User: How does a binder grip a surface made mostly of loops, where arginines and aromatic rings lie among exposed backbone groups? The target is a lysozyme from Verrucomicrobiota, and the binder is a 91-residue minibinder.

Target sequence: MKPLHRLLLLALACLGGVSASAAESFPLTDDFVAYMKSVTNPHDFGRRDGKFFPYSTRYGRRIGYGRAVGDTALYRAGETPAAADQHLRSGLAATAAELATWLAREFPDRPFAALDRTQQELLVDHAYTEGVAQVNRAFAAAVLRADWDALLDDHLYVRGLGNWPDTIKNRAFGQRWIYGDKTKALRPLPRAG

Starting binder: GKTDEDYLDDALFIANKAFDKIEVEVDADDLIEAQVRKTFATNDKKEFEKELKKLIKLVKKKTKMSKKDIDKIEEELIKIFEEKLKMLRRQ

Structure prediction before any mutation:
Amino acid sequence: MKPLHRLLLLALACLGGVSASAAESFPLTDDFVAYMKSVTNPHDFGRRDGKFFPYSTRYGRRIGYGRAVGDTALYRAGETPAAADQHLRSGLAATAAELATWLAREFPDRPFAALDRTQQELLVDHAYTEGVAQVNRAFAAAVLRADWDALLDDHLYVRGLGNWPDTIKNRAFGQRWIYGDKTKALRPLPRAG
Amino acid sequence: GKTDEDYLDDALFIANKAFDKIEVEVDADDLIEAQVRKTFATNDKKEFEKELKKLIKLVKKKTKMSKKDIDKIEEELIKIFEEKLKMLRRQ
Repeated sequence: MKPLHRLLLLALACLGGVSASAAESFPLTDDFVAYMKSVTNPHDFGRRDGKFFPYSTRYGRRIGYGRAVGDTALYRAGETPAAADQHLRSGLAATAAELATWLAREFPDRPFAALDRTQQELLVDHAYTEGVAQVNRAFAAAVLRADWDALLDDHLYVRGLGNWPDTIKNRAFGQRWIYGDKTKALRPLPRAG
Repeated sequence: GKTDEDYLDDALFIANKAFDKIEVEVDADDLIEAQVRKTFATNDKKEFEKELKKLIKLVKKKTKMSKKDIDKIEEELIKIFEEKLKMLRRQ
């Protein structure tokens, strides 16, 4: 017998109706969130009096851990570190969900939920930094193949580390993803000059 | 190598760090950030010096930064610009 078992499995699938979302398949860990803080705002720009205030980057005004700000007047009283942390976590979850849709379209044989955790984190790091619409397809393909030599050679920069030479960008990238030092926050980069 | 945006980012780093140590109103920070962008938008030394003077006047007017700290920031911004010019001559 297995007809009842098959009917039960089919009924559960039909009742479930919803594939696991990328947010459900990509739970945020404190380690990954700490890493993302270290690469999006390594110098704690805008942090004063126990709050975050807008700060400036080449790409415009930011607050907390790299979140874009259109109207800085909304932040005259600042943003608490807890709110900044929650905004980062929400942004990472949203990025993962959007990435899952992007992968289903661009690499349909490699669903996001089936990737190993390192591949998921690498893609989310890249997509959060650049925007999902700006994901480099060659970078994504290399991540999906675990082609670490190609990833080091592509100079695909994880935003938030400043504008240091490619060798410094590759070292920070290699330290996290290639050499396996995932438990350490990246050290702050040297100040310019 | 470094791009024009990299040198702007270095200048914004200096401003961000200086203003995290003294309380600067958000509206003043916005005005100063815009002037930093203007100051580093040129490769001409005379135009840079003109815009830098405007920047320093703005910082004096809108913040309570000490003269010593303002002089140090001005020195650091000049150093960044001279490094930018040096790199442009190599290209």

Model: Such a surface offers charges to pair, rings to cover and backbone groups to hydrogen-bond, and the binder meets it mainly with its first two helices. All structures and binding outcomes here are model predictions, not assay measurements. Each design is built on the running best and compared with it; mutations are always in the binder.

User: What does K2E/D27Q do? Lys2 grazes target Ala192, and Asp27 forms a salt bridge with target Arg76.

Model: Predicted binding is reduced, and the model finds no reliable pose. Glutamine cannot keep the charge pairing, which may matter, though Lys2 changes too.

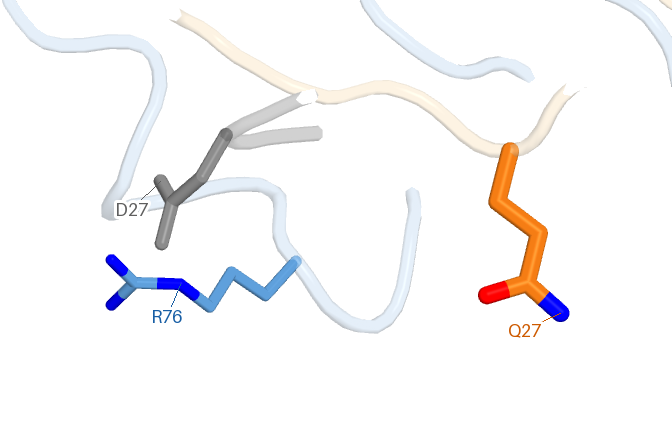
D27Q overlaid on the earlier pose near target Arg76, with the old side chain gray, the new one orange and target residues blue. In every panel, a dashed line is a polar contact in that particular model; the text follows the consensus of the predictions, so the two can differ.

User: And F19K/D27F? Phe19 brushes target Arg48, while Asp27 pairs with Arg76.

Model: This also reduces predicted binding, leaving the placement uncertain. An acid is lost and a positive charge added, plausibly a poor trade opposite arginines.

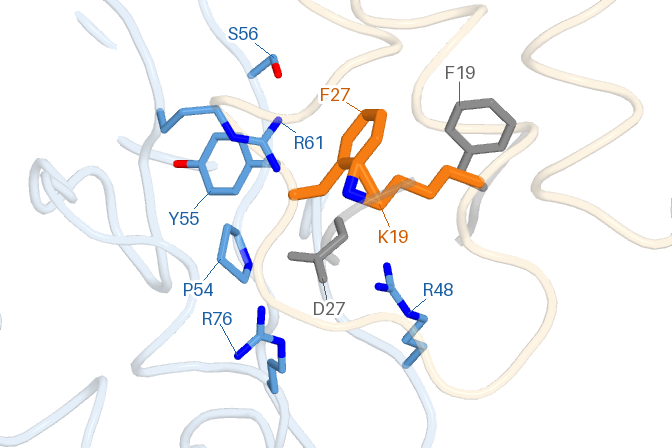
F19K/D27F overlaid on the earlier pose, with target Arg48, Arg61 and Arg76.

User: What about E5L/V24I? Glu5, in helix 1, rests against target Arg58; Val24, in the following loop, hydrogen-bonds to target Arg48 through its backbone.

Model: Predicted binding is improved, making this the running best. Both contacts persist, and binder Asp9 gains a hydrogen bond to the Arg58 backbone. Leucine may suit the hydrocarbon portion of that arginine, but either mutation could be responsible.

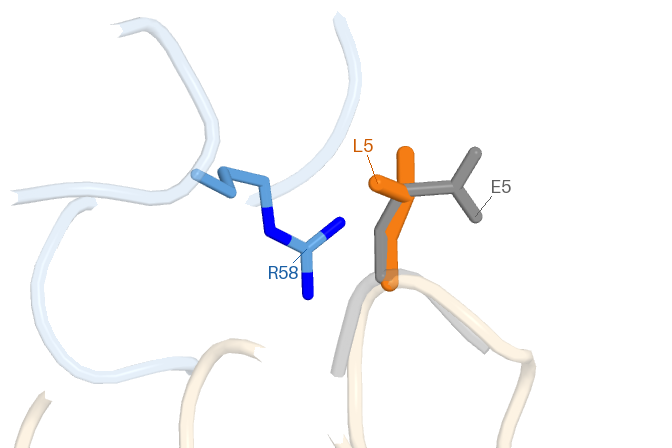
E5L beside target Arg58.

User: How does F13G/V26I fare? Phe13 lies against target His43 and Phe45, and Val26, in helix 2, against target Pro54, Thr72 and Arg76.

Model: Predicted binding is greatly reduced, with no dependable pose. Glycine removes a ring and may loosen the helix, while isoleucine may crowd valine's niche.

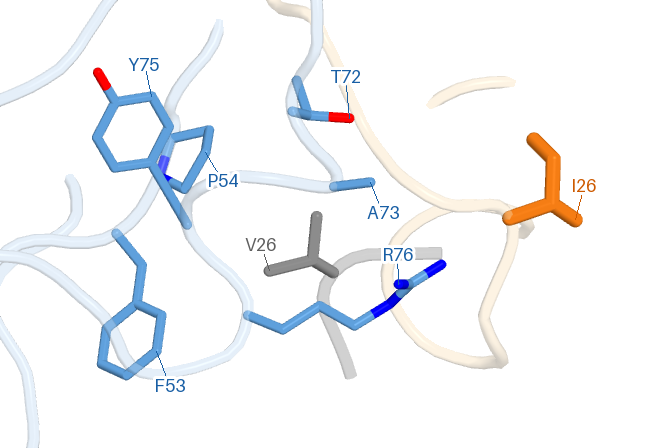
V26I overlaid on the earlier pose, among target Phe53, Pro54, Thr72 and Arg76.

User: And L5R/D30S? Leu5 touches target Arg58; Asp30 pairs with target Arg61 and both touches and hydrogen-bonds to Thr72.

Model: The pair sharply reduces predicted binding, and no convincing complex emerges. Arg5 could repel Arg58, and serine cannot replace the salt bridge.

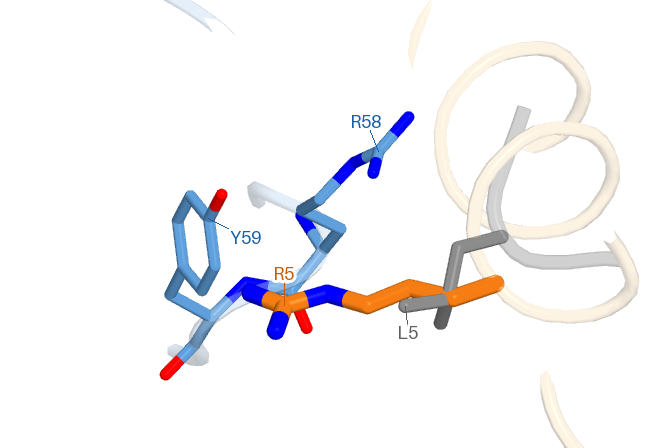
L5R overlaid on the earlier pose, near target Arg58 and Tyr59.

User: What happens with D10E/E33D? Asp10 has no consistent partner, and Glu33, in helix 2, leans on target Ser56 and Arg61.

Model: With predicted binding improved, this becomes the running best. Asp33 hydrogen-bonds to Ser56 and still touches Arg61, so the shorter acid probably fits better. Glu10 finds no regular partner, and a like-charge approach between binder Glu23 and target Asp49 disappears.

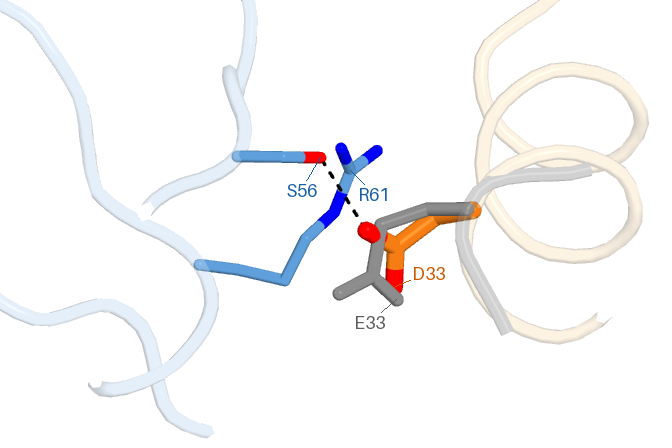
E33D with target Ser56 and Arg61.

User: What of L12F/D20Y? Leu12 sits against target Ser56 and Thr57. Asp20 touches target Phe45 and Gly46, hydrogen-bonds to the Gly46 backbone and pairs with Arg48.

Model: Predicted binding is reduced. Phe12 keeps leucine's partners, but Tyr20 lies against target Asp44 and Arg47, without the hydrogen bond or salt bridge. Its ring may be too bulky to engage the loop as aspartate does.

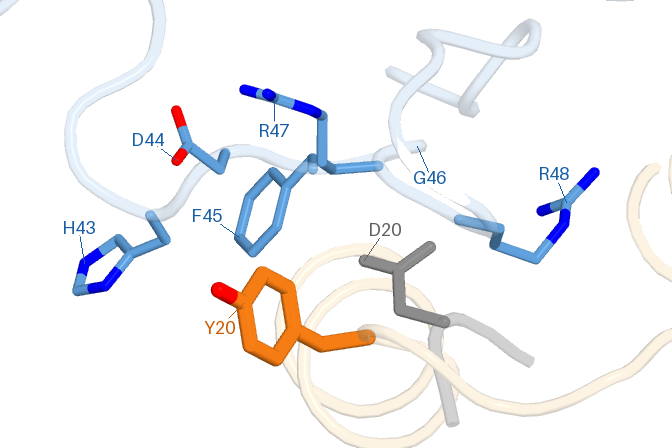
D20Y beside the target loop from His43 to Arg48.

User: And D9Q/D30L? Asp9 lies against target Arg58 in a salt bridge, and Asp30 engages target Arg61 and Thr72.

Model: Here predicted binding is heavily reduced, with no trustworthy pose. Removing arginine partners from both helices is the likely cause, though their shares cannot be separated.

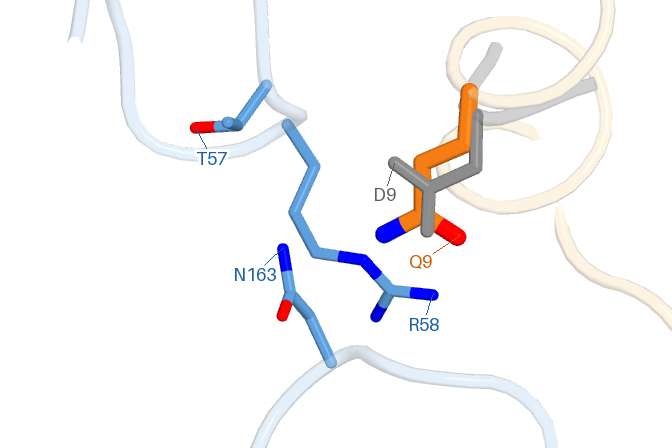
D9Q overlaid on the earlier pose, near target Thr57, Arg58 and Asn163.

User: How about F13M/V26F/R37K? Phe13 covers target His43 and Phe45, Val26 nestles among target Phe53, Pro54, Thr72 and Arg76, and Arg37 hydrogen-bonds to the target Thr57 backbone.

Model: Predicted binding is greatly reduced, and the pose is unresolved. Crowding at position 26 is again plausible, but the other mutations could contribute.

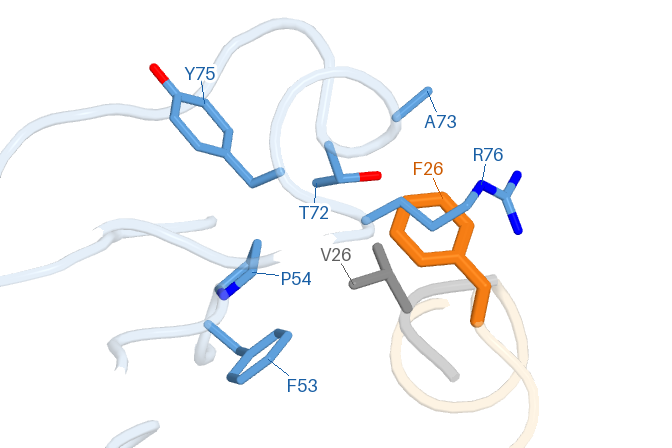
V26F among target Phe53, Pro54, Thr72 and Arg76.

User: What does D20N/I22G/I80Q do? Asp20 engages target Phe45, Gly46 and Arg48. Ile22, in the loop, skims Arg48, and Ile80, in helix 4, has no steady partner.

Model: It improves predicted binding and becomes the running best. Asn20 hydrogen-bonds to the backbone of target Asp44 and Gly46 and still touches Phe45. Gly22 only skims Arg48, and Gln80 stays uninvolved. Binder Phe19 gains contact with Gly46 and a backbone hydrogen bond to Arg48, and binder Asn16 settles against target Ser56.

An amide both donates and accepts hydrogen bonds, which may suit this loop, while glycine may let the binder adjust; neither is tested alone. The gain comes despite losing the salt bridges at binder positions 20 and 27 and some packing on target Thr72, so the Asp27 bridge seems dispensable here.

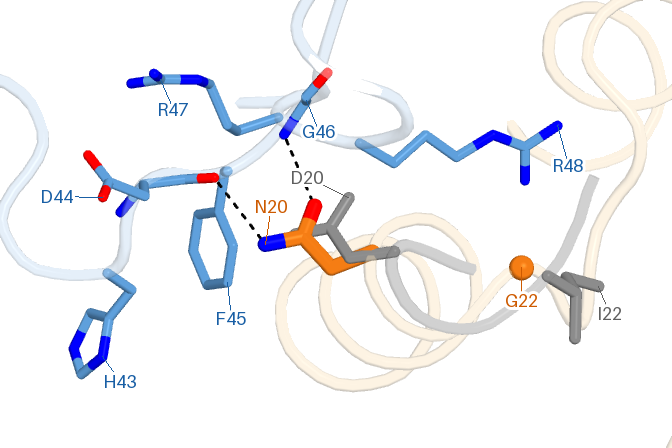
D20N/I22G beside target Asp44, Phe45, Gly46 and Arg48.

User: And D30Q/R37K? Asp30 bonds with target Arg61 and Thr72, and Arg37 with the target Thr57 backbone.

Model: Predicted binding is reduced. Gln30 merely grazes target Thr72, Ala73 and Arg76, Lys37 has no stable contact, and binder Asp33 loses its hydrogen bond to Ser56. Serine, leucine and glutamine at position 30 all accompany losses, suggesting that the charge matters.

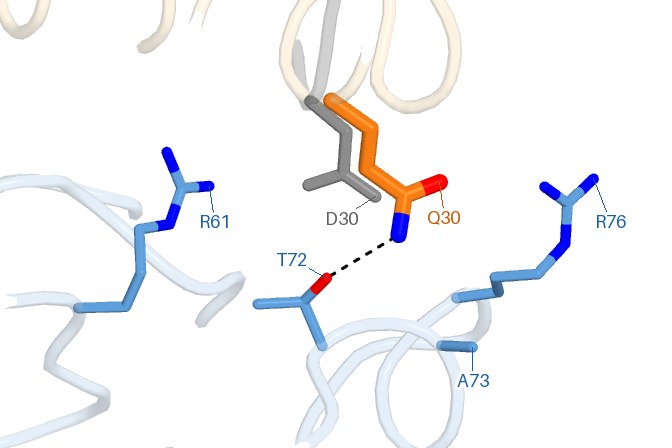
D30Q with target Arg61, Thr72, Ala73 and Arg76.

User: What about N16P/F19M? Asn16 touches target Phe45 and Ser56, hydrogen-bonding to the latter's backbone. Phe19 rests on target Gly46, Arg48 and Phe53, with a backbone hydrogen bond to Arg48.

Model: Predicted binding is strongly reduced, without a credible pose. Proline lacks asparagine's amide side chain and probably distorts helix 1; methionine also gives up the flat ring.

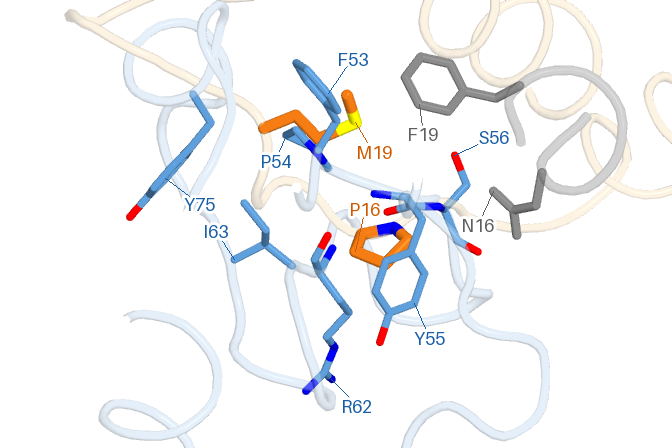
N16P/F19M overlaid on the earlier pose, near target Phe53, Pro54, Tyr55 and Ser56.

User: How does L12M/D33E fare? Leu12 contacts target Ser56 and Thr57; Asp33 hydrogen-bonds to Ser56 and now forms a salt bridge with Arg61.

Model: The result is greatly reduced predicted binding. Met12 keeps only Ser56, and Glu33 touches Arg61 without either polar bond. This echoes the earlier gain with aspartate, suggesting that length matters as well as charge, though methionine may share the blame.

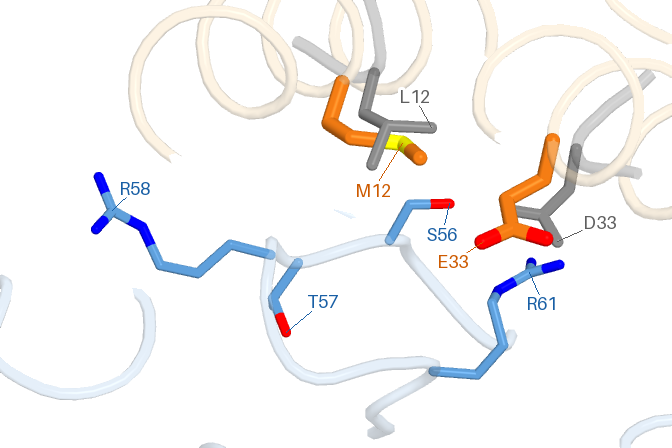
L12M/D33E with target Ser56, Thr57, Arg58 and Arg61.

User: And E10K/F13S? Glu10 has no regular partner, while Phe13 covers target His43 and Phe45.

Model: Predicted binding is essentially unchanged, so the running best stays. Lys10 has no steady contact, and Ser13 only brushes Phe45. The ring appears dispensable in this design, shifting suspicion for the earlier losses involving Phe13 toward the accompanying Val26 mutations.

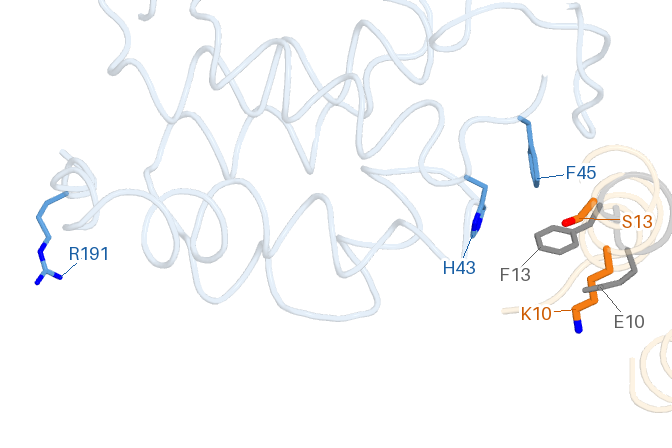
E10K/F13S with target His43, Phe45 and Arg191.

User: What happens with L12F/F19I? Leu12 meets target Ser56 and Thr57, and Phe19 meets target Gly46, Arg48 and Phe53.

Model: Predicted binding is reduced by a wide margin. Phe12 retains its partners, but Ile19 holds none, and binder Ile24 loses its backbone bond to Arg48. The Asp27 salt bridge returns without rescuing the design. A branched side chain probably cannot reproduce the ring's packing.

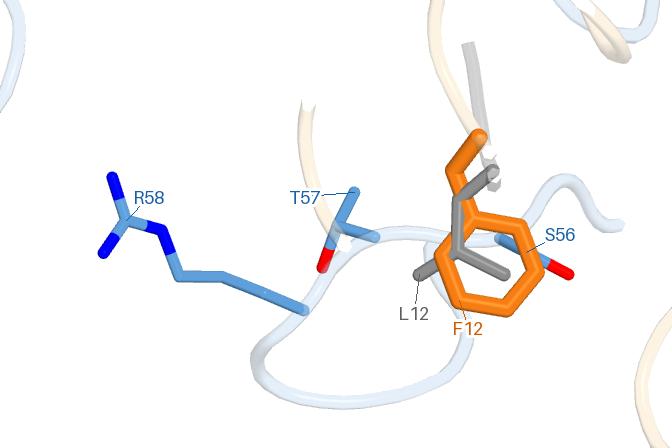
L12F beside target Ser56, Thr57 and Arg58.

User: And F19W/V26A? Phe19 has those same partners, and Val26 touches target Phe53 and Arg76.

Model: These mutations greatly reduce predicted binding. Trp19 hardly reaches Arg48, and Ala26 has no lasting contact. Binder Ile24 trades its backbone bond to Arg48 for packing, Asp29 pairs with that arginine, and Leu5 leaves target Arg58. Tryptophan may be too large and alanine too small to preserve the fit.

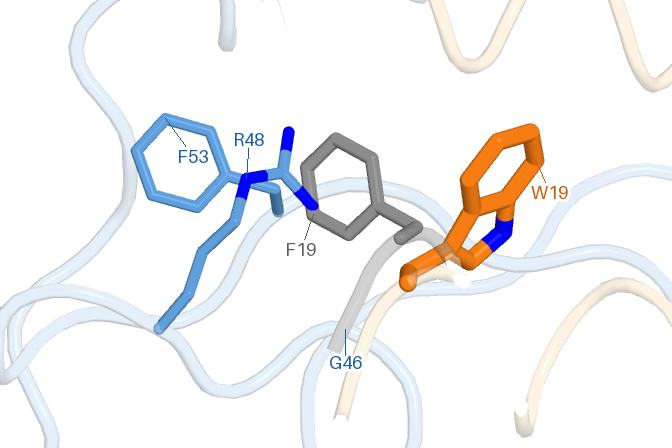
F19W with target Gly46, Arg48 and Phe53.

User: Which design is best overall?

Model: The one combining E5L/V24I, D10E/E33D and D20N/I22G/I80Q. Its predicted binding is greatly improved over the start, and its interface is modelled with confidence.

Final binder: GKTDLDYLDEALFIANKAFNKGEIEVDADDLIDAQVRKTFATNDKKEFEKELKKLIKLVKKKTKMSKKDIDKIEEELIKQFEEKLKMLRRQ

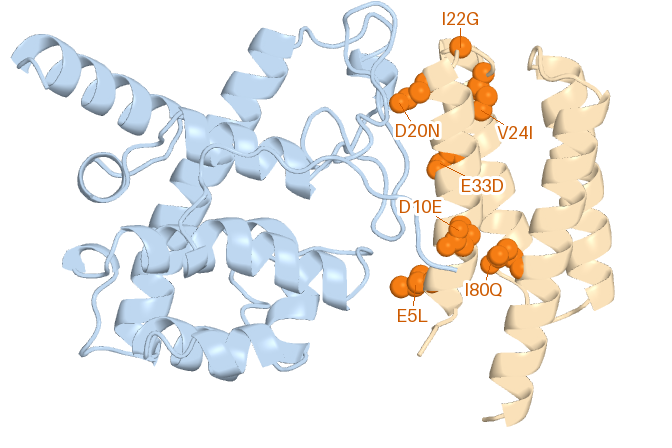
The final complex, with the target pale blue, the binder pale orange and side chains differing from the start as orange spheres.

User: So what does this target want from a binder?

Model: The predictions favor short acids facing its arginines: binder Asp6 and Asp9 at target Arg58, and Asp29, Asp30 and Asp33 at Arg61. Asp30 and Asp33 also hydrogen-bond to target Thr72 and Ser56, respectively. For the exposed target backbone, they favor hydrogen-bonding side chains: binder Asn16 at Ser56, Asn20 at Asp44 and Gly46, and Arg37 at Thr57.

Nonpolar groups seem to need the right size: binder Leu5 on target Arg58, Leu12 on Ser56 and Thr57, Phe19 on Gly46, Arg48 and Phe53, and Val26 on Phe53 and Arg76. Binder positions 10 and 13 look more tolerant.

The predictions argue against neutralizing Asp30, lengthening Asp33, replacing Leu12, Phe19 or Val26, adding bulk at 20, putting proline in helix 1, or placing positive charges opposite arginines. Because every design changes several residues together, these preferences remain inferences.